Minibinder mutants against the ATP synthase epsilon subunit

Target, F0F1 ATP synthase subunit epsilon from Pseudoalteromonas: MFSSSMSLKILLPYKVFAQHAEVKHIVAMTRYGAFGILANRLDCVMALSASILECELNDTQRIYIAIDEGMLVKTGNRVFISVRNAVTGLDLHQLRRAVNKQFLQQNEQEKILSRVLAKMESRFIRGLTTFNQR

Starting binder, a helical protein of 72 residues: MSARELRRRLRELGPGESALDMFILYMQQDPEFYDAALRVAGMPPRDRDDDPEVLDEAAARLFELQEEQRRR

The site is a face of β-strands with adjoining loops. Binder Phe23, Phe33, Ala36, Val40 and Phe63 cover a hydrophobic patch formed by target Leu11, Met71, Val73 and Phe80. Binder Tyr26 lies against target Leu11 to Pro13 and hydrogen-bonds to the Val83 backbone. The target's rim is basic: Lys9 and Arg78 pair with acidic binder side chains, while Arg84 meets binder Met22.

All structures and binding outcomes here are in silico predictions, not measurements. Each mutant is built from and compared with the incumbent, the best design so far.

1. Leu6Thr with Arg7His leaves predicted binding about the same. Neither helix 1 position has a steady target contact beforehand, and in a shifted pose both new side chains touch target Tyr14. The added contact brings no evident benefit, and the starting design remains the incumbent.

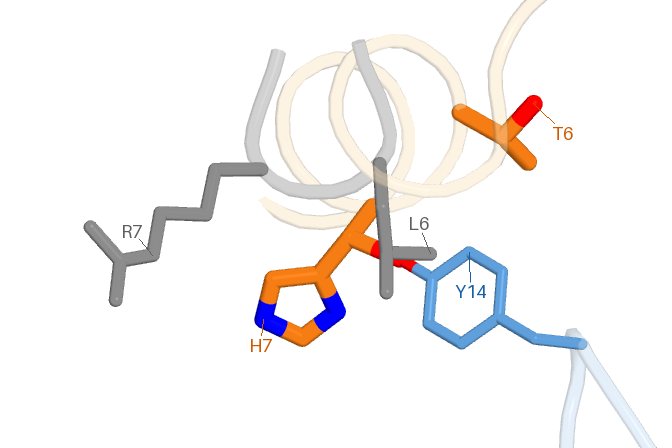
Leu6Thr and Arg7His beside target Tyr14, with the old binder laid onto the new pose, old side chains in gray, new ones in orange and the target in blue. Each close-up shows one of several predicted models, with close polar atoms joined by dashes; the text goes by what most predictions agree on, which may be fewer bonds.

2. Leu62Thr is expected to hurt and is dropped. Leu62, in helix 4, only grazes target Val45, yet the mutant cannot be placed reliably on the target. So slight a contact hardly explains the loss. Threonine is polar and less suited to a helix, so it may unsettle the binder's own structure.

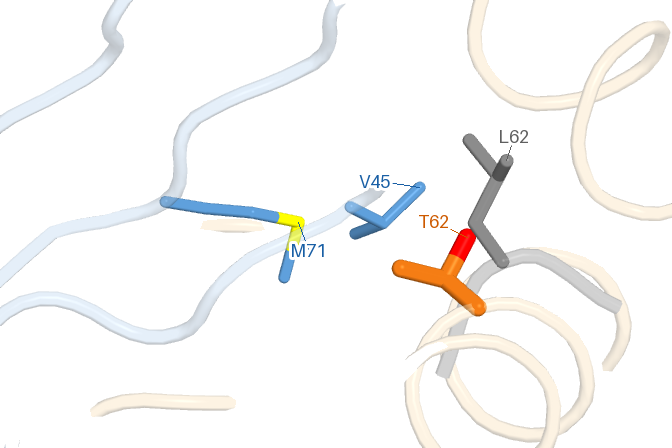
Leu62Thr with target Val45 and Met71.

3. For Asp35Val, Ala36Val and Phe63Arg together, the predicted effect is strongly negative. In the incumbent, Asp35 has no steady partner, Ala36 sits against target Phe80, and Phe63 rests on target Met71. The mutant has no dependable pose and is discarded. Crowding at position 36 or a charge on the hydrophobic patch could be responsible, but the mutations are not separated.

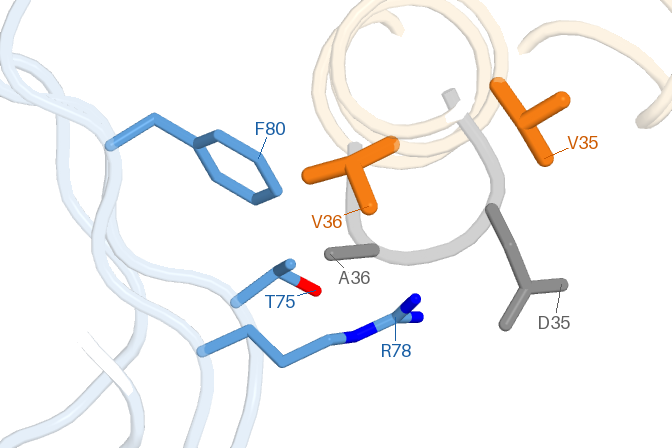
Ala36Val and Asp35Val near target Thr75, Arg78 and Phe80.

4. Arg9Glu with Asp30Glu is expected to hurt, so the incumbent stands. Binder Arg9 makes no lasting target contact, whereas the loop residue Asp30 forms a salt bridge with target Lys9 and touches Leu11. The mutant's placement is uncertain. The longer glutamate may fit that salt bridge poorly, or the charge reversal may disturb helix 1.

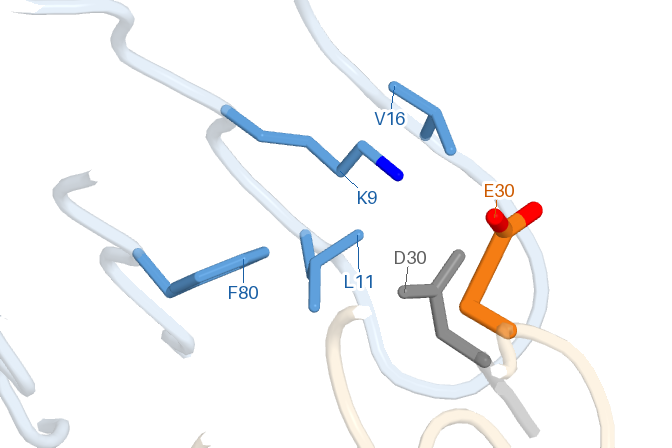
Asp30Glu, laid onto the earlier pose, with target Lys9, Leu11, Val16 and Phe80.

5. Leu6Thr with Ser18Arg is expected to help, and this mutant becomes the incumbent. Position 6 stays clear of the target. In helix 2, Ser18 has no steady contact, while Arg18 comes near target Arg84, a like charge. These contacts do not explain the gain, which may involve the accompanying shift in pose.

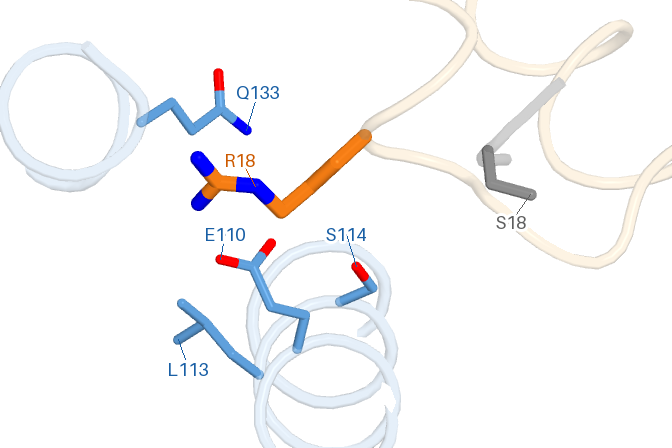
Ser18Arg with target Glu110, Leu113, Ser114 and Gln133, the old binder laid onto the new pose.

6. The predicted effect of Leu25Asp with Leu62Pro is negative, and neither is kept. The leucines brush target Pro13 and Val45 respectively, and both contacts vanish as the binder takes a different pose. Proline probably disrupts helix 4, although the new charge in helix 2 may contribute.

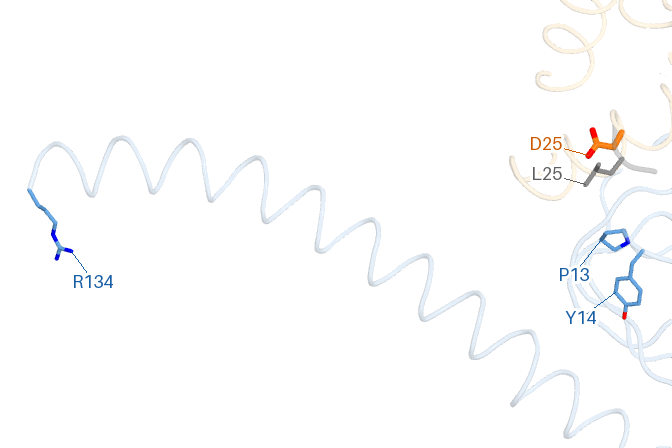
Leu25Asp with target Pro13, Tyr14 and Arg134.

7. Arg70Asp is predicted to be roughly neutral and is not adopted. Arg70 touches target Ala47 and makes a backbone hydrogen bond with Tyr32, but lies near the target's positive Arg31. Asp70 simply rests on Tyr32, and in the shifted pose binder Gln29 gains a hydrogen bond to the target Lys15 backbone. Relieved repulsion and lost contacts may cancel.

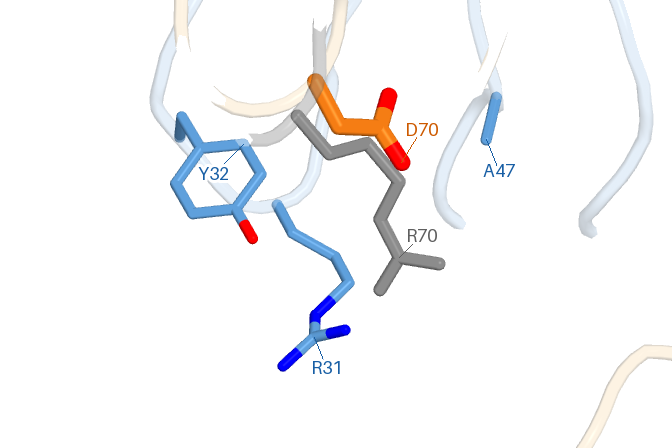
Arg70Asp with target Arg31, Tyr32 and Ala47.

8. Met22Ile, Gln29Val and Gln66Met are together expected to hurt, leaving the incumbent in place. Position 22 keeps target Arg84 and trades Pro13 for Ser82, Val83 and Leu113. Position 29 loses its hydrogen bonds to the target Leu12 and Pro13 backbone, and its packing against Tyr14 and Lys15. Position 66 keeps target Met71 but moves from Ala47 to Val45 and Met46. As the pose shifts, binder Tyr26 gains a hydrogen bond to the target Leu12 backbone, apparently too little to compensate. No single mutation can be blamed.

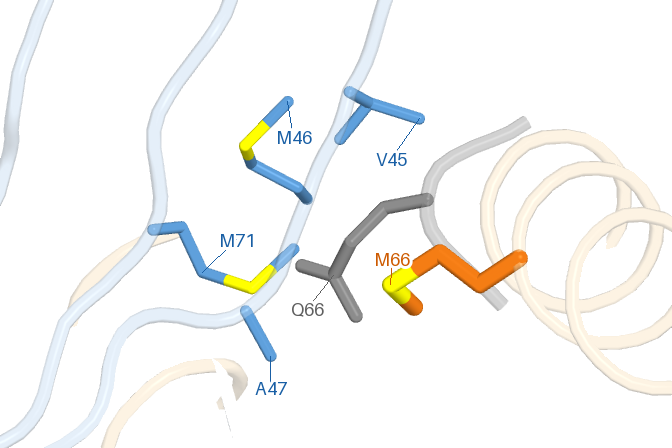
Gln66Met with target Val45, Met46, Ala47 and Met71.

9. Gln29Asn makes little predicted difference, and Gln29 stays. In a shifted pose, the shorter amide keeps the hydrogen bond to the target Pro13 backbone but gives up Leu12, Tyr14 and Lys15. Those contacts therefore seem dispensable.

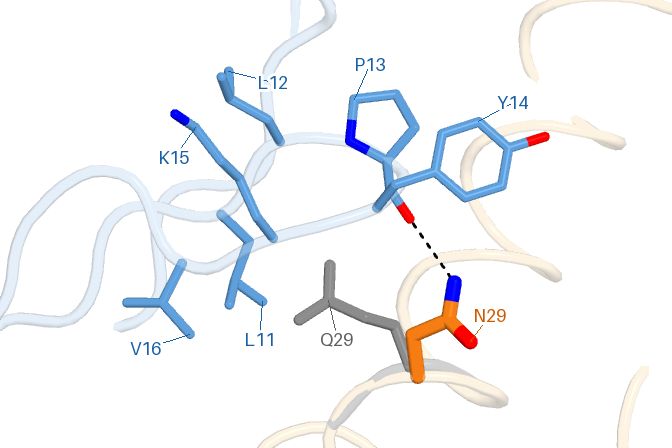
Gln29Asn beside the target segment from Leu11 to Val16.

10. Phe23Met has a large positive predicted effect and gives the new incumbent. Both side chains reach from helix 2 to target Met71, but the pose shifts and binder Gln29 gains a hydrogen bond to the target Lys15 backbone. Flexible methionine plausibly lets the helix settle onto the strands better than a rigid ring does, while keeping the contact hydrophobic.

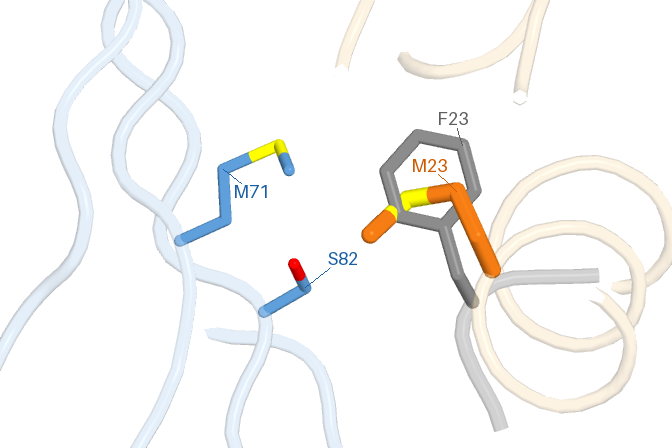
Phe23Met with target Met71 and Ser82.

11. Combining Met22Asp, Leu25Ala and Val40Ile is expected to help, and all three pass into the incumbent. Met22 lies against target Pro13 and Arg84, and Asp22 keeps the proline contact while forming a salt bridge with the arginine. Ala25 touches target Pro13 as well as the leucine's partner, Tyr14. Ile40, in helix 3, retains target Val45 and Val73 and extends to Asp43 and Cys44. Binder Arg18 also comes to rest on target Arg84, and binder Gln69 and Arg70 gain backbone hydrogen bonds with target Ala47 and Tyr32 respectively. Charge pairing and fuller packing are both plausible causes, but the credit cannot be divided.

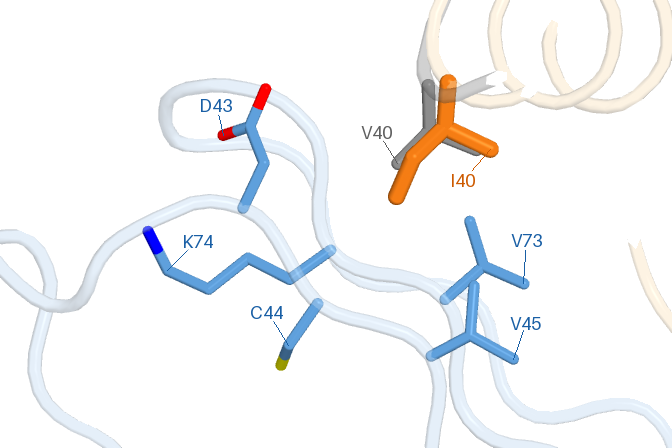
Val40Ile with target Asp43, Cys44, Val45, Val73 and Lys74.

12. Gln66Glu has a negative predicted effect and is set aside. Gln66 contacts target Ala47 and Met71, and glutamate adds Val45 and Met46. A carboxylate is probably costly among these nonpolar residues, with no positive partner. Binder Gln69 and Arg70 gain contacts nearby, but binder Asp22, Leu62 and Gln69 lose their packing on target Pro13, Met71 and Met46 respectively.

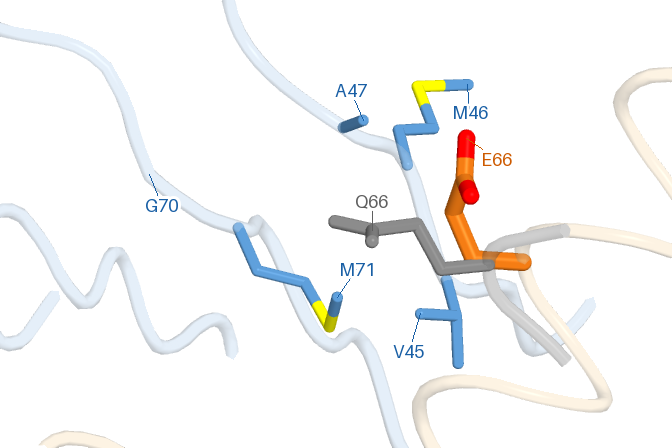
Gln66Glu with target Val45, Met46, Ala47, Gly70 and Met71.

13. With Pro15Val, predicted binding is essentially unchanged, as is the incumbent. Neither residue at this loop position holds a contact with the target, which fits the lack of effect.

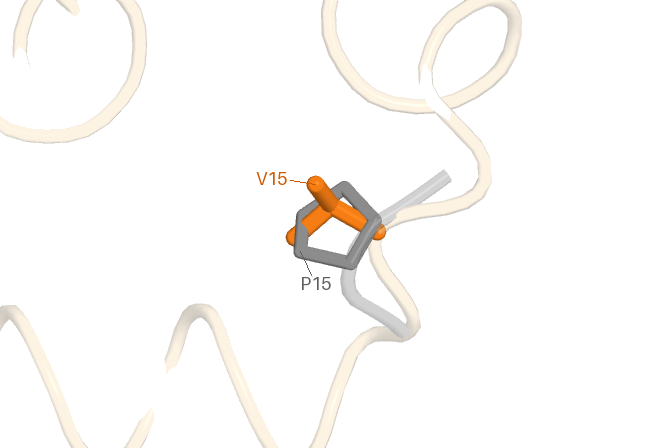
Pro15Val, with no target residue close enough to be drawn.

14. Leu65Tyr is expected to hurt and is not retained. Leu65 in helix 4 rests on target Val45, and tyrosine also reaches Cys44. Binder Gln66 and Gln69 gain packing there too, but binder Ile40 loses target Cys44, and binder Asp35 loses its salt bridge to target Arg78, which also parts from binder Arg39. The bulky ring may seat helix 4 at the expense of helix 3.

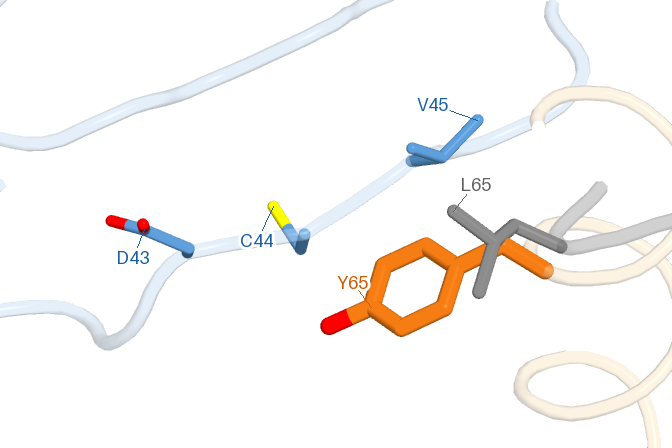
Leu65Tyr with target Asp43, Cys44 and Val45.

15. For Arg39Lys, Ile40Val and Gln66Glu, the predicted effect is negative, and the incumbent holds. Lys39 still puts a positive charge near target Arg78. Val40 keeps target Val73 but loses Asp43, Cys44 and Val45. Glu66 again spreads onto target Val45 and Met46, and binder Leu62 again leaves target Met71. Gln66Glu is unfavorable alone and could account for the result, though reduced packing at position 40 may add to it.

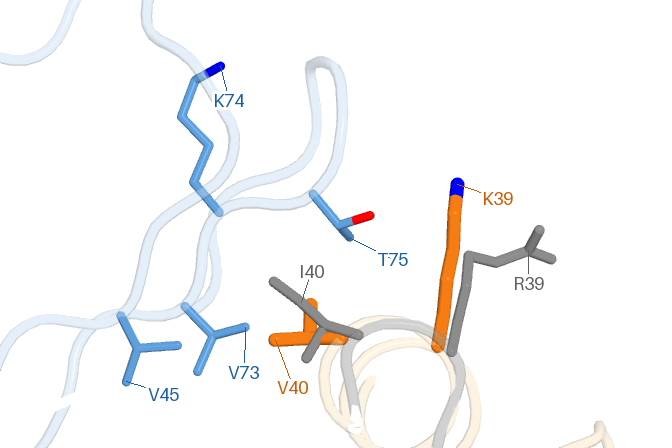
Ile40Val and Arg39Lys with target Val45, Val73, Lys74 and Thr75, the old binder laid onto the new pose.

16. Gln29Leu, Ile40Met and Phe63Arg are expected to hurt greatly, and none is carried forward. Leu29 still touches target Tyr14 and Lys15 but lacks glutamine's hydrogen bonds. Met40 exchanges target Val73 for Thr75. Arg63 has no steady partner, so target Met71 loses its contact with position 63, and also with binder Leu62. Phe63Arg is shared with mutant 3, which makes it the leading suspect, although neither mutant isolates it.

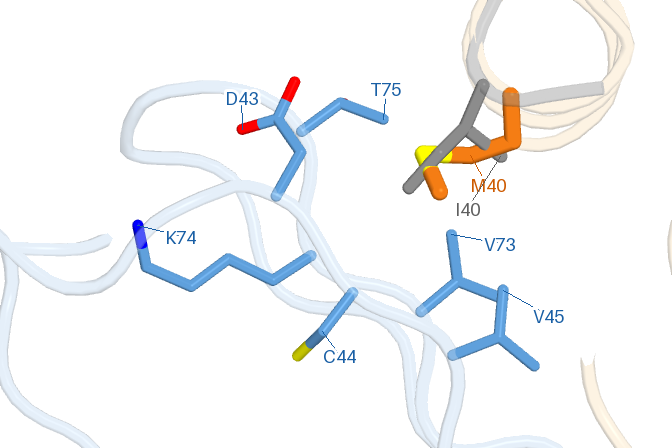
Ile40Met with target Asp43 to Val45 and Val73 to Thr75, the old binder laid onto the new pose.

17. The predicted effect of Gln29Val is about neutral, so the incumbent keeps glutamine. Valine preserves packing on target Tyr14 and Lys15 without the hydrogen bonds to the Leu12 and Lys15 backbone. Binder Glu32 gains a salt bridge with target Arg78, while binder Gln69 loses its bond to target Ala47. This hints that the loss in mutant 8 comes from its other mutations, although the background differs.

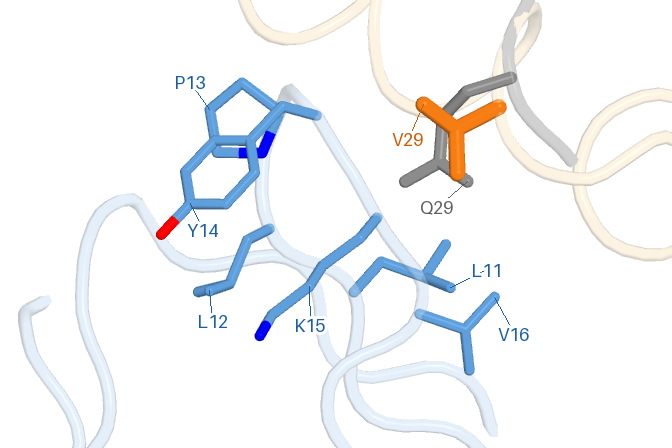
Gln29Val beside the target segment from Leu11 to Val16.

The best design overall is mutant 11, which carries Leu6Thr, Ser18Arg, Met22Asp, Phe23Met, Leu25Ala and Val40Ile. Its interface is modelled with confidence, and its predicted binding is far better than that of the starting design.

Final sequence: MSARETRRRLRELGPGERALDDMIAYMQQDPEFYDAALRIAGMPPRDRDDDPEVLDEAAARLFELQEEQRRR

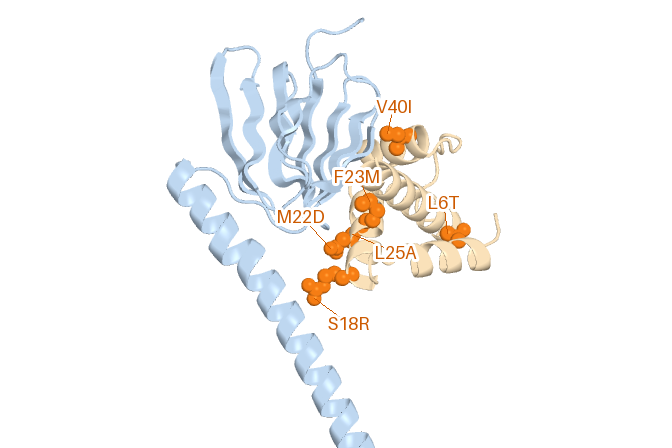
The whole final complex, with the target pale blue, the binder pale orange and the side chains that differ from the start as orange spheres.

Against this target, the predictions favor a closely fitted hydrophobic center. The clearest preference is for methionine over phenylalanine at binder position 23, joining binder Leu62 and Phe63 around target Met71. Binder Ile40 and Leu65 cover target Val45, and the small binder Ala25 fits against target Pro13 and Tyr14. The binder's aromatic Tyr26 and Phe33 pack broadly on the strands, although no mutant tests them.

At the rim, the favored design meets basic residues with acids: binder Asp22 pairs with target Arg84, binder Asp30 and Glu32 with target Lys9, and binder Asp35 with target Arg78. Binder Arg18 pairs with target Glu110. The choices at positions 18, 22, 25 and 40 are supported only in combination, while position 29 tolerates glutamine, asparagine or valine.

The predictions disfavor glutamate in place of the neutral Gln66, a bulky tyrosine at 65, threonine or probably proline at 62, and most likely arginine at 63. They favor keeping this face of helix 4 helical and uncharged, with charges placed where the target offers an opposite one.